# Side-chain swaps in a nanobody against SdhE

The target was FAD assembly factor SdhE from an unclassified Devosia.

Target sequence: MTAGEEIAIRRKRLRYRAWHRGTKEMDLVLGPFADAHLENYDEAQLDKLEALMNEEDPPLLKWVLRQEEPPAHVDRSFLDLLIADHEARVAR

Starting nanobody, numbered sequentially along the chain: QVQLQESGGGLVQAGGSLRLSCAASGSISSISVLGWYRQAPGKLRELVAAIDSDGFTIYADSVKGRFTISRDNAKNTVYLQMNSLKAEDTAVYYCNAFESSGGRIDQYWGQGTQVTVSS

Backbone model:
């Protein structure tokens, strides 16, 4: 299996995880983000998304909705990129 | 506290290219995301592309494969390379910055630059 085939499998797996969070609210935060952006992500970008998706959904949703500040271990820059994407979609 | 100045807009024929620039100044150390939005006549402002402090990007579906956002950290400048321009890309393009400080995100906007694509 080539490096290109491994990353393509990882993108599919992360896209599946993004859409299957167990609540509609979290699916609609992460799913459209993954659909729109993951195809062009390299390993470092996939690592950032995976780290966010490894967080528990109740606090993650509060961070995205700006209802709670994320703890220090969370990549704030990448979270803010997810927030920008989500806000753009819900605004229209 | 953050000043954004766009440049590079203008009139271009369909199929052509333009490169927009946005220089950031002031209290820029807390900027987490720089982005480009656009507003066409009769439409709401929409996200075009954004880039975070580590260089990770997002793009609107309508511009994927045609537009590229990038940043030059030495110049504190974000760019939007627009290729294969279409009439529907005609809009005022605004630079935007997210400033993350404490528990809040503040946004700053440039004055906008007009892009007009003629057929």

All structures here were computer models, and their binding effects were predicted rather than measured.

## Trial 1: D52Q and Y59K

Together, the CDR2 swaps D52Q and Y59K were predicted to weaken binding sharply. Binder D52 had hydrogen-bonded to target S77 and rested against S77 and L81, while binder Y59 only grazed target H37. The variant could not be placed reliably on the target. Glutamine may have been too long for the site, but either swap could have been responsible. The starting nanobody remained the working design.

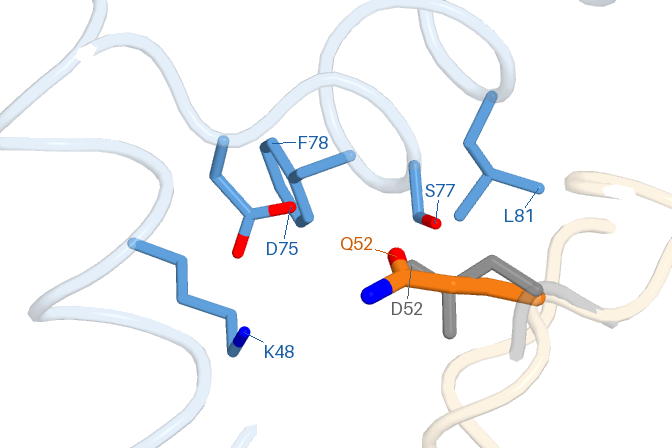
D52Q near target S77, F78 and L81, with the old side chain gray, the new one orange and target residues blue. Dashes in these pictures mark polar contacts in a single prediction; a bond that most other predictions lack is treated as absent in the text.

## Trial 2: F56M and I105Y

Pairing F56M in CDR2 with I105Y in CDR3 was predicted to strengthen binding. Methionine kept the phenylalanine's contacts with target Q45, K48 and F78, and reached Y41 instead of A44, perhaps because a flexible chain fitted better than a rigid ring. Binder Y105 still lay against target R66 but lacked the backbone hydrogen bond that I105 had made there. Both swaps entered the working design.

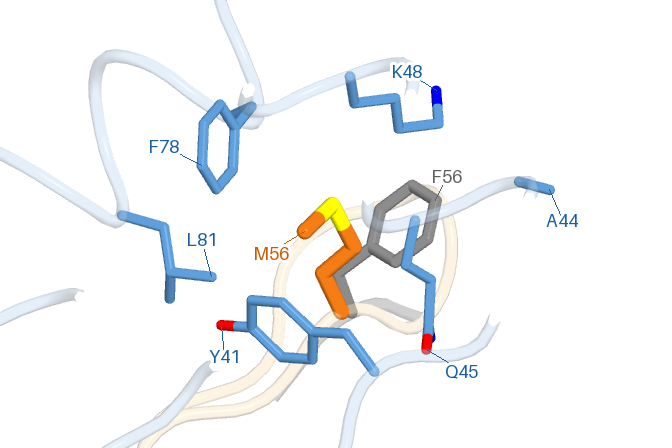
F56M among target Y41, A44, Q45, K48 and F78.

## Trial 3: S32R and V33L

In CDR1, S32R with V33L was expected to hurt. Binder S32 had hydrogen-bonded to target D80. Arginine lost that bond and brought a positive charge close to target R76, a plausible source of repulsion. Binder L33 touched target D80 and L81 just as valine had, while binder F98 lost contact with target A84. Neither swap was kept.

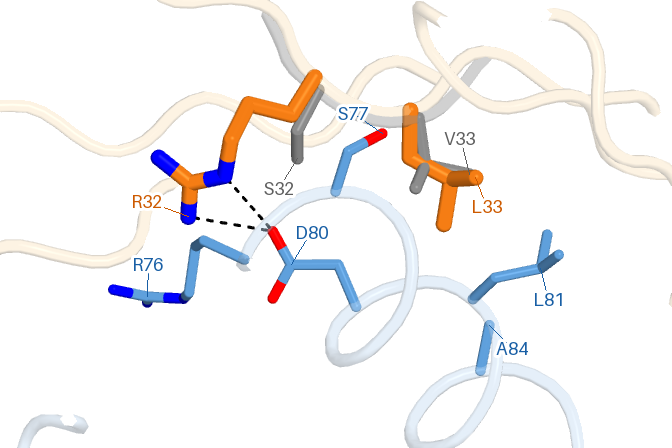
S32R and V33L beside target R76, S77, D80 and L81.

## Trial 4: D54G

The CDR2 swap D54G left predicted binding about the same. Binder D54 had formed a salt bridge with target K48, but also sat near the negatively charged target D75. Glycine removed attraction and repulsion together, and the two may have roughly cancelled. The working design retained D54.

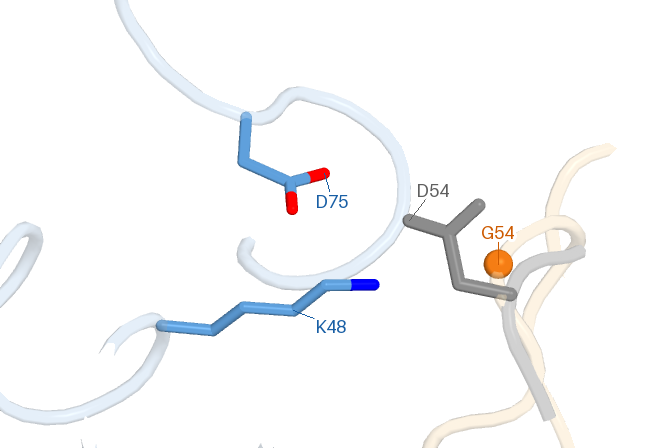
D54G with target K48 and D75.

## Trial 5: M56F

Restoring phenylalanine through M56F was predicted to weaken binding greatly. The ring again touched target A44 in place of Y41, and a new hydrogen bond from binder Q107 to target E87 did not compensate. Because only position 56 changed, this trial showed that methionine mattered in its own right, possibly through its fit against Y41. M56 stayed.

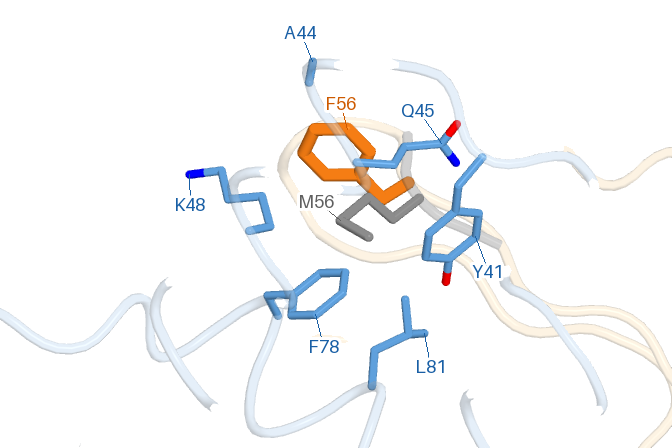
M56F with target Y41, A44, Q45, K48 and F78.

## Trial 6: A50I and T57K

A50I and T57K, both in CDR2, were together expected to hurt. Isoleucine pressed against target L81, which alanine had scarcely reached. Meanwhile, the backbone hydrogen bond from binder position 57 to target Y41 disappeared. Crowding or the lost bond could have explained the result, and both swaps were dropped.

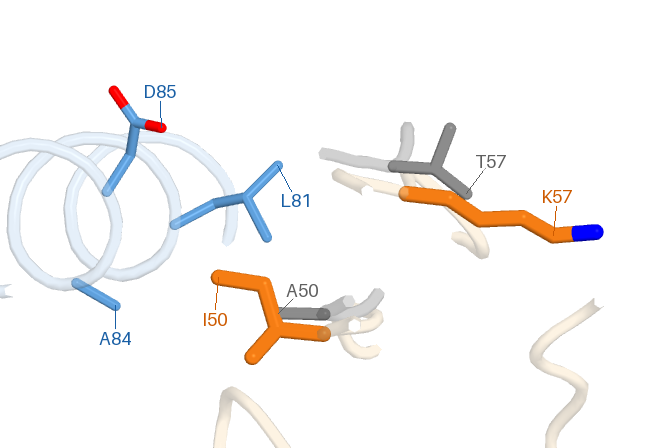
A50I and T57K, with target L81, A84 and D85.

## Trial 7: I51L and Y105S

Combining I51L in CDR2 with Y105S in CDR3 made little predicted difference to binding. Binder residue 51 only brushed target L81 in either form. At binder position 105, serine exchanged tyrosine's packing against target R66 for hydrogen bonds to R76 and D80, suggesting that polar contacts could stand in for the ring. The working design was unchanged.

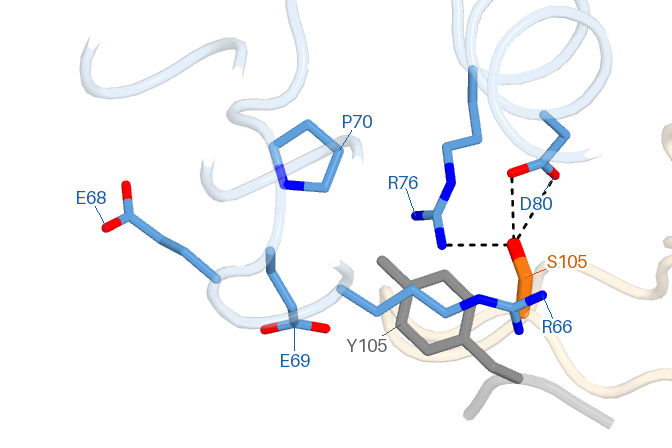
Y105S near target R66, R76 and D80.

## Trial 8: A50L

On its own, A50L was predicted to weaken binding. Leucine made contact with target L81, and binder L47 gained contact with target A84, but binder S32 no longer packed against target D80. Hydrophobic contact is often favorable, yet here the added bulk may have nudged neighboring residues out of place. Alanine was retained.

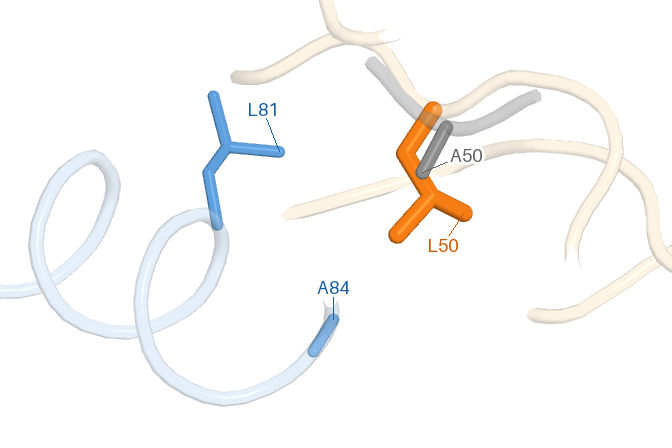
A50L beside target L81 and A84.

## Trial 9: S100E

The CDR3 swap S100E was expected neither to help nor to hurt appreciably. Glutamate stayed against target R76 but lost serine's hydrogen bond to target D80. With a positive and a negative neighbor, an acidic side chain may have had no net advantage. The swap was not adopted.

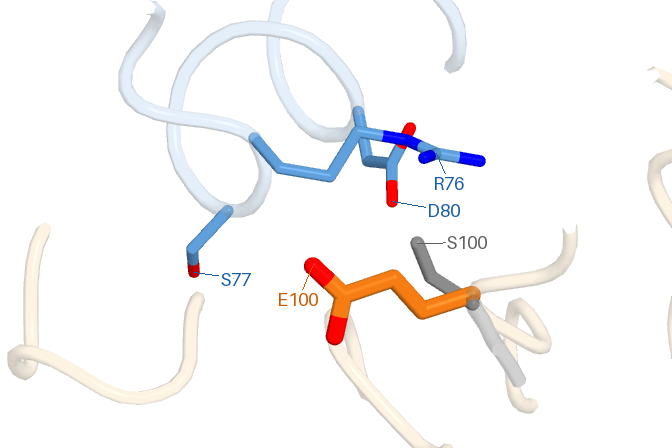
S100E near target R76, S77 and D80.

## Trial 10: I58K and Q107Y

A large loss of binding was predicted for I58K in CDR2 with Q107Y in CDR3. Binder I58 had nestled among target F33, H37, L81 and D85, whereas binder Q107 lay at the fringe, near target R66 and E87. No dependable model of the complex emerged. Placing a charge in a partly hydrophobic patch was the likelier cause, although the swaps were not tested separately. Both were discarded.

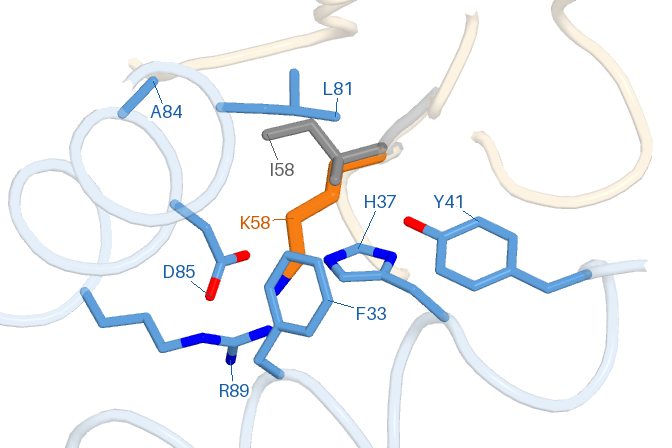
I58K overlaid on the earlier design's pose, with target F33, H37, L81 and D85.

## Trial 11: A50I

Tried alone, A50I was expected to hurt. Isoleucine again met target L81, and binder F98 gained contact with target R66, but binder T57 lost its backbone hydrogen bond to target Y41. Enlarging residue 50 was thus enough to disturb that bond, even without the T57K of trial 6. A50 remained.

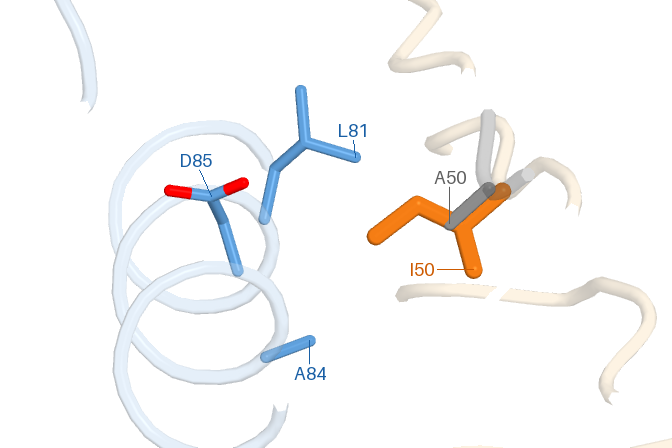
A50I beside target L81, A84 and D85.

## Trial 12: A50W

A50W was predicted to weaken binding severely. Where alanine had sat just within reach of target L81, tryptophan left the nanobody without a credible bound position. Along with the isoleucine and leucine results, this suggested that there was room only for a small side chain. The swap was rejected.

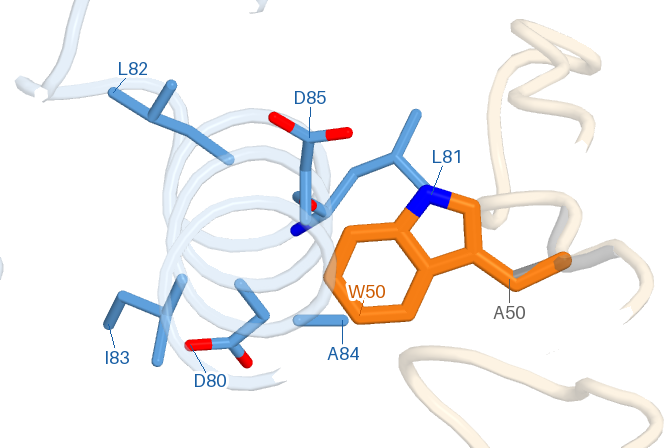
A50W overlaid on the earlier design's pose, with target D80, L81, A84 and D85.

## Trial 13: S32T

The CDR1 swap S32T was predicted to strengthen binding. Threonine preserved serine's hydrogen bond to target D80 and its backbone bond to target S77, while adding packing against S77. The extra methyl group probably filled a little space without sacrificing the hydroxyl, which arginine had lacked. T32 joined the working design.

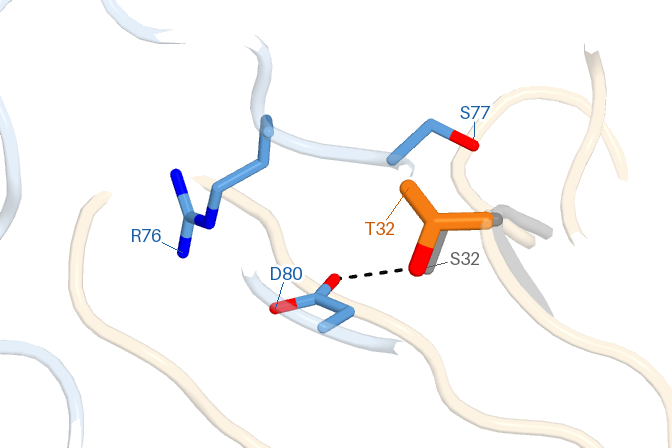
S32T with target R76, S77 and D80.

## Trial 14: D52N and F98I

D52N in CDR2 and F98I in CDR3 were jointly expected to help. Asparagine kept aspartate's contacts with target S77 and L81 and added a hydrogen bond to the S77 backbone. Its amide can donate such bonds, and it matches aspartate's length, unlike the glutamine of trial 1. Binder I98 lay against target D80, whereas F98 had touched A84.

Nearby, binder T32 and G102 gained contacts with target R76, and binder Y105 reached target D80. Binder T32 lost its backbone bond to target S77, and binder S100 stopped packing against target R76. The gain could not be assigned to either swap, and both were carried forward.

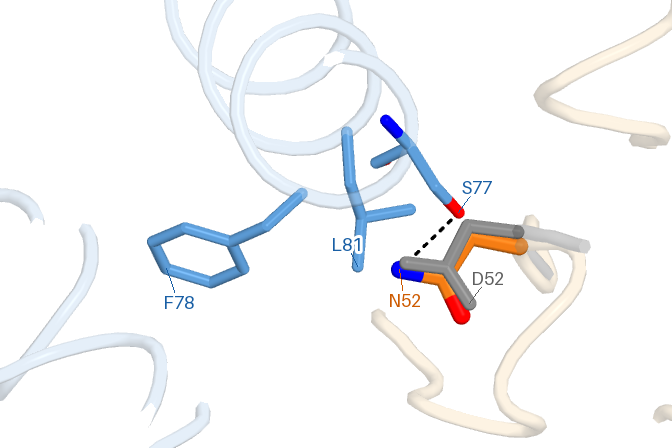
D52N with target S77, F78 and L81.

## Trial 15: M56F and Y105W

Weaker binding was predicted for M56F combined with Y105W. Phenylalanine once more traded target Y41 for A44, and binder D54 lost its salt bridge to target K48. Binder W105 kept tyrosine's contacts with target R66 and I83 and hydrogen-bonded to D80. Trial 5 made phenylalanine the likelier culprit, leaving tryptophan's own effect unknown. Neither swap was kept.

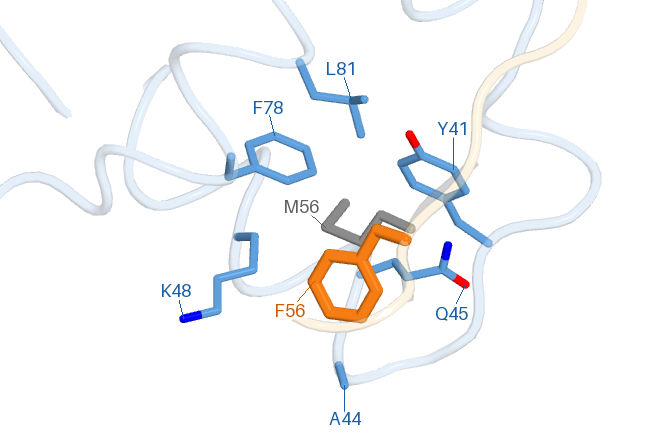
M56F among target Y41, A44, Q45, K48 and F78.

## Trial 16: A50I and M56L

The pair A50I and M56L was expected to hurt. Binder I50 met target L81, while binder V33 lost contact with it and binder T57 again lost its bond to target Y41. Leucine at 56 touched target Q45, F78 and L81 but missed Y41 and K48. Since A50I had been unfavorable alone, leucine's share was uncertain. The working design stood.

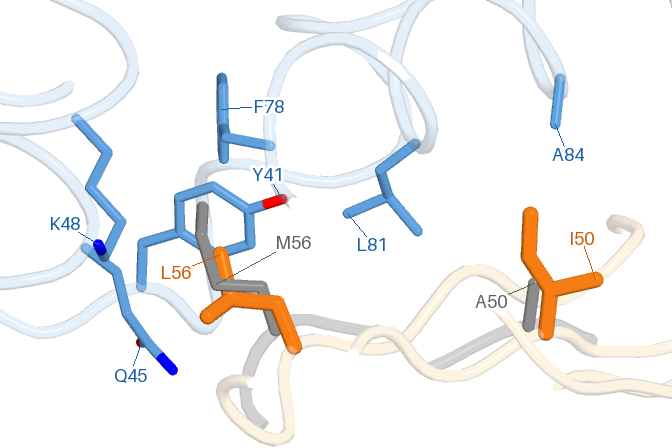
M56L and A50I with target Y41, Q45, K48, F78 and L81.

## Trial 17: G55H and S101Y

With G55H in CDR2 and S101Y in CDR3, predicted binding was essentially unchanged. Before and after, binder residue 55 only skimmed target Q45, and binder residue 101 only skimmed target R76. The larger side chains apparently found little to engage, and neither was adopted.

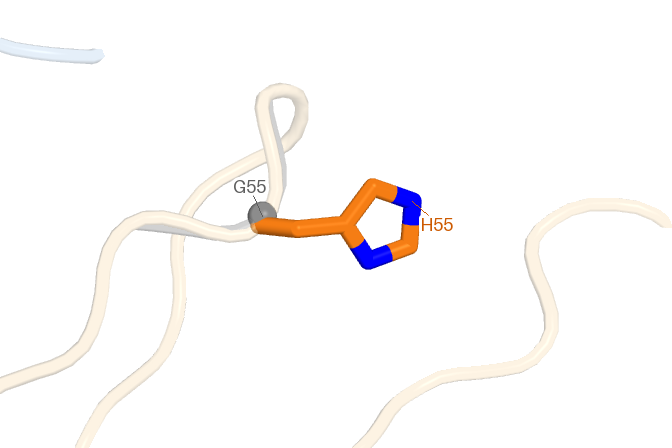
G55H, with no target residue close enough to be drawn.

## The resulting design

The best design carried S32T, D52N, F56M, F98I and I105Y. It had a confidently modelled interface and was predicted to bind far more strongly than the starting nanobody.

Final sequence: QVQLQESGGGLVQAGGSLRLSCAASGSISSITVLGWYRQAPGKLRELVAAINSDGMTIYADSVKGRFTISRDNAKNTVYLQMNSLKAEDTAVYYCNAIESSGGRYDQYWGQGTQVTVSS

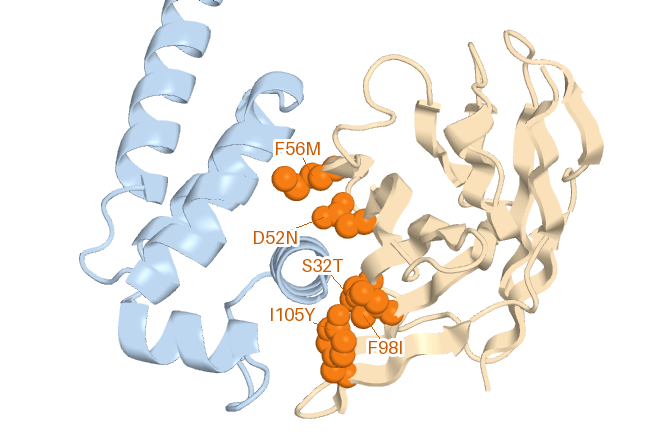
The final complex, with the target pale blue, the binder pale orange and side chains that differ from the start as orange spheres.

## What this target wants from a binder

The predictions favored a close fit along the target helix bearing R76, S77, D80 and L81. Short polar side chains suited this surface: binder T32 and S100 hydrogen-bonded to target D80, and binder N52 and S53 to target S77. Binder V33 and I98 packed alongside them, although N52 and I98 were only tested together.

Beside that helix, the models favored flexible, hydrophobic methionine at binder position 56, against target Y41, Q45, K48 and F78. Binder I58 supplied nonpolar contact with target F33, H37 and L81, and a small alanine at binder position 50 appeared to leave the neighboring contacts intact. Binder positions 54, 55, 100, 101 and 105 tolerated the changes that left predicted binding level.

The clearest things to avoid were bulk at binder position 50 and phenylalanine at 56. Paired swaps also cast doubt on arginine at 32, glutamine at 52 and lysine at 58. Overall, the predictions favored modest adjustments that preserved the hydrogen-bond network over larger side chains that merely touched more of the target.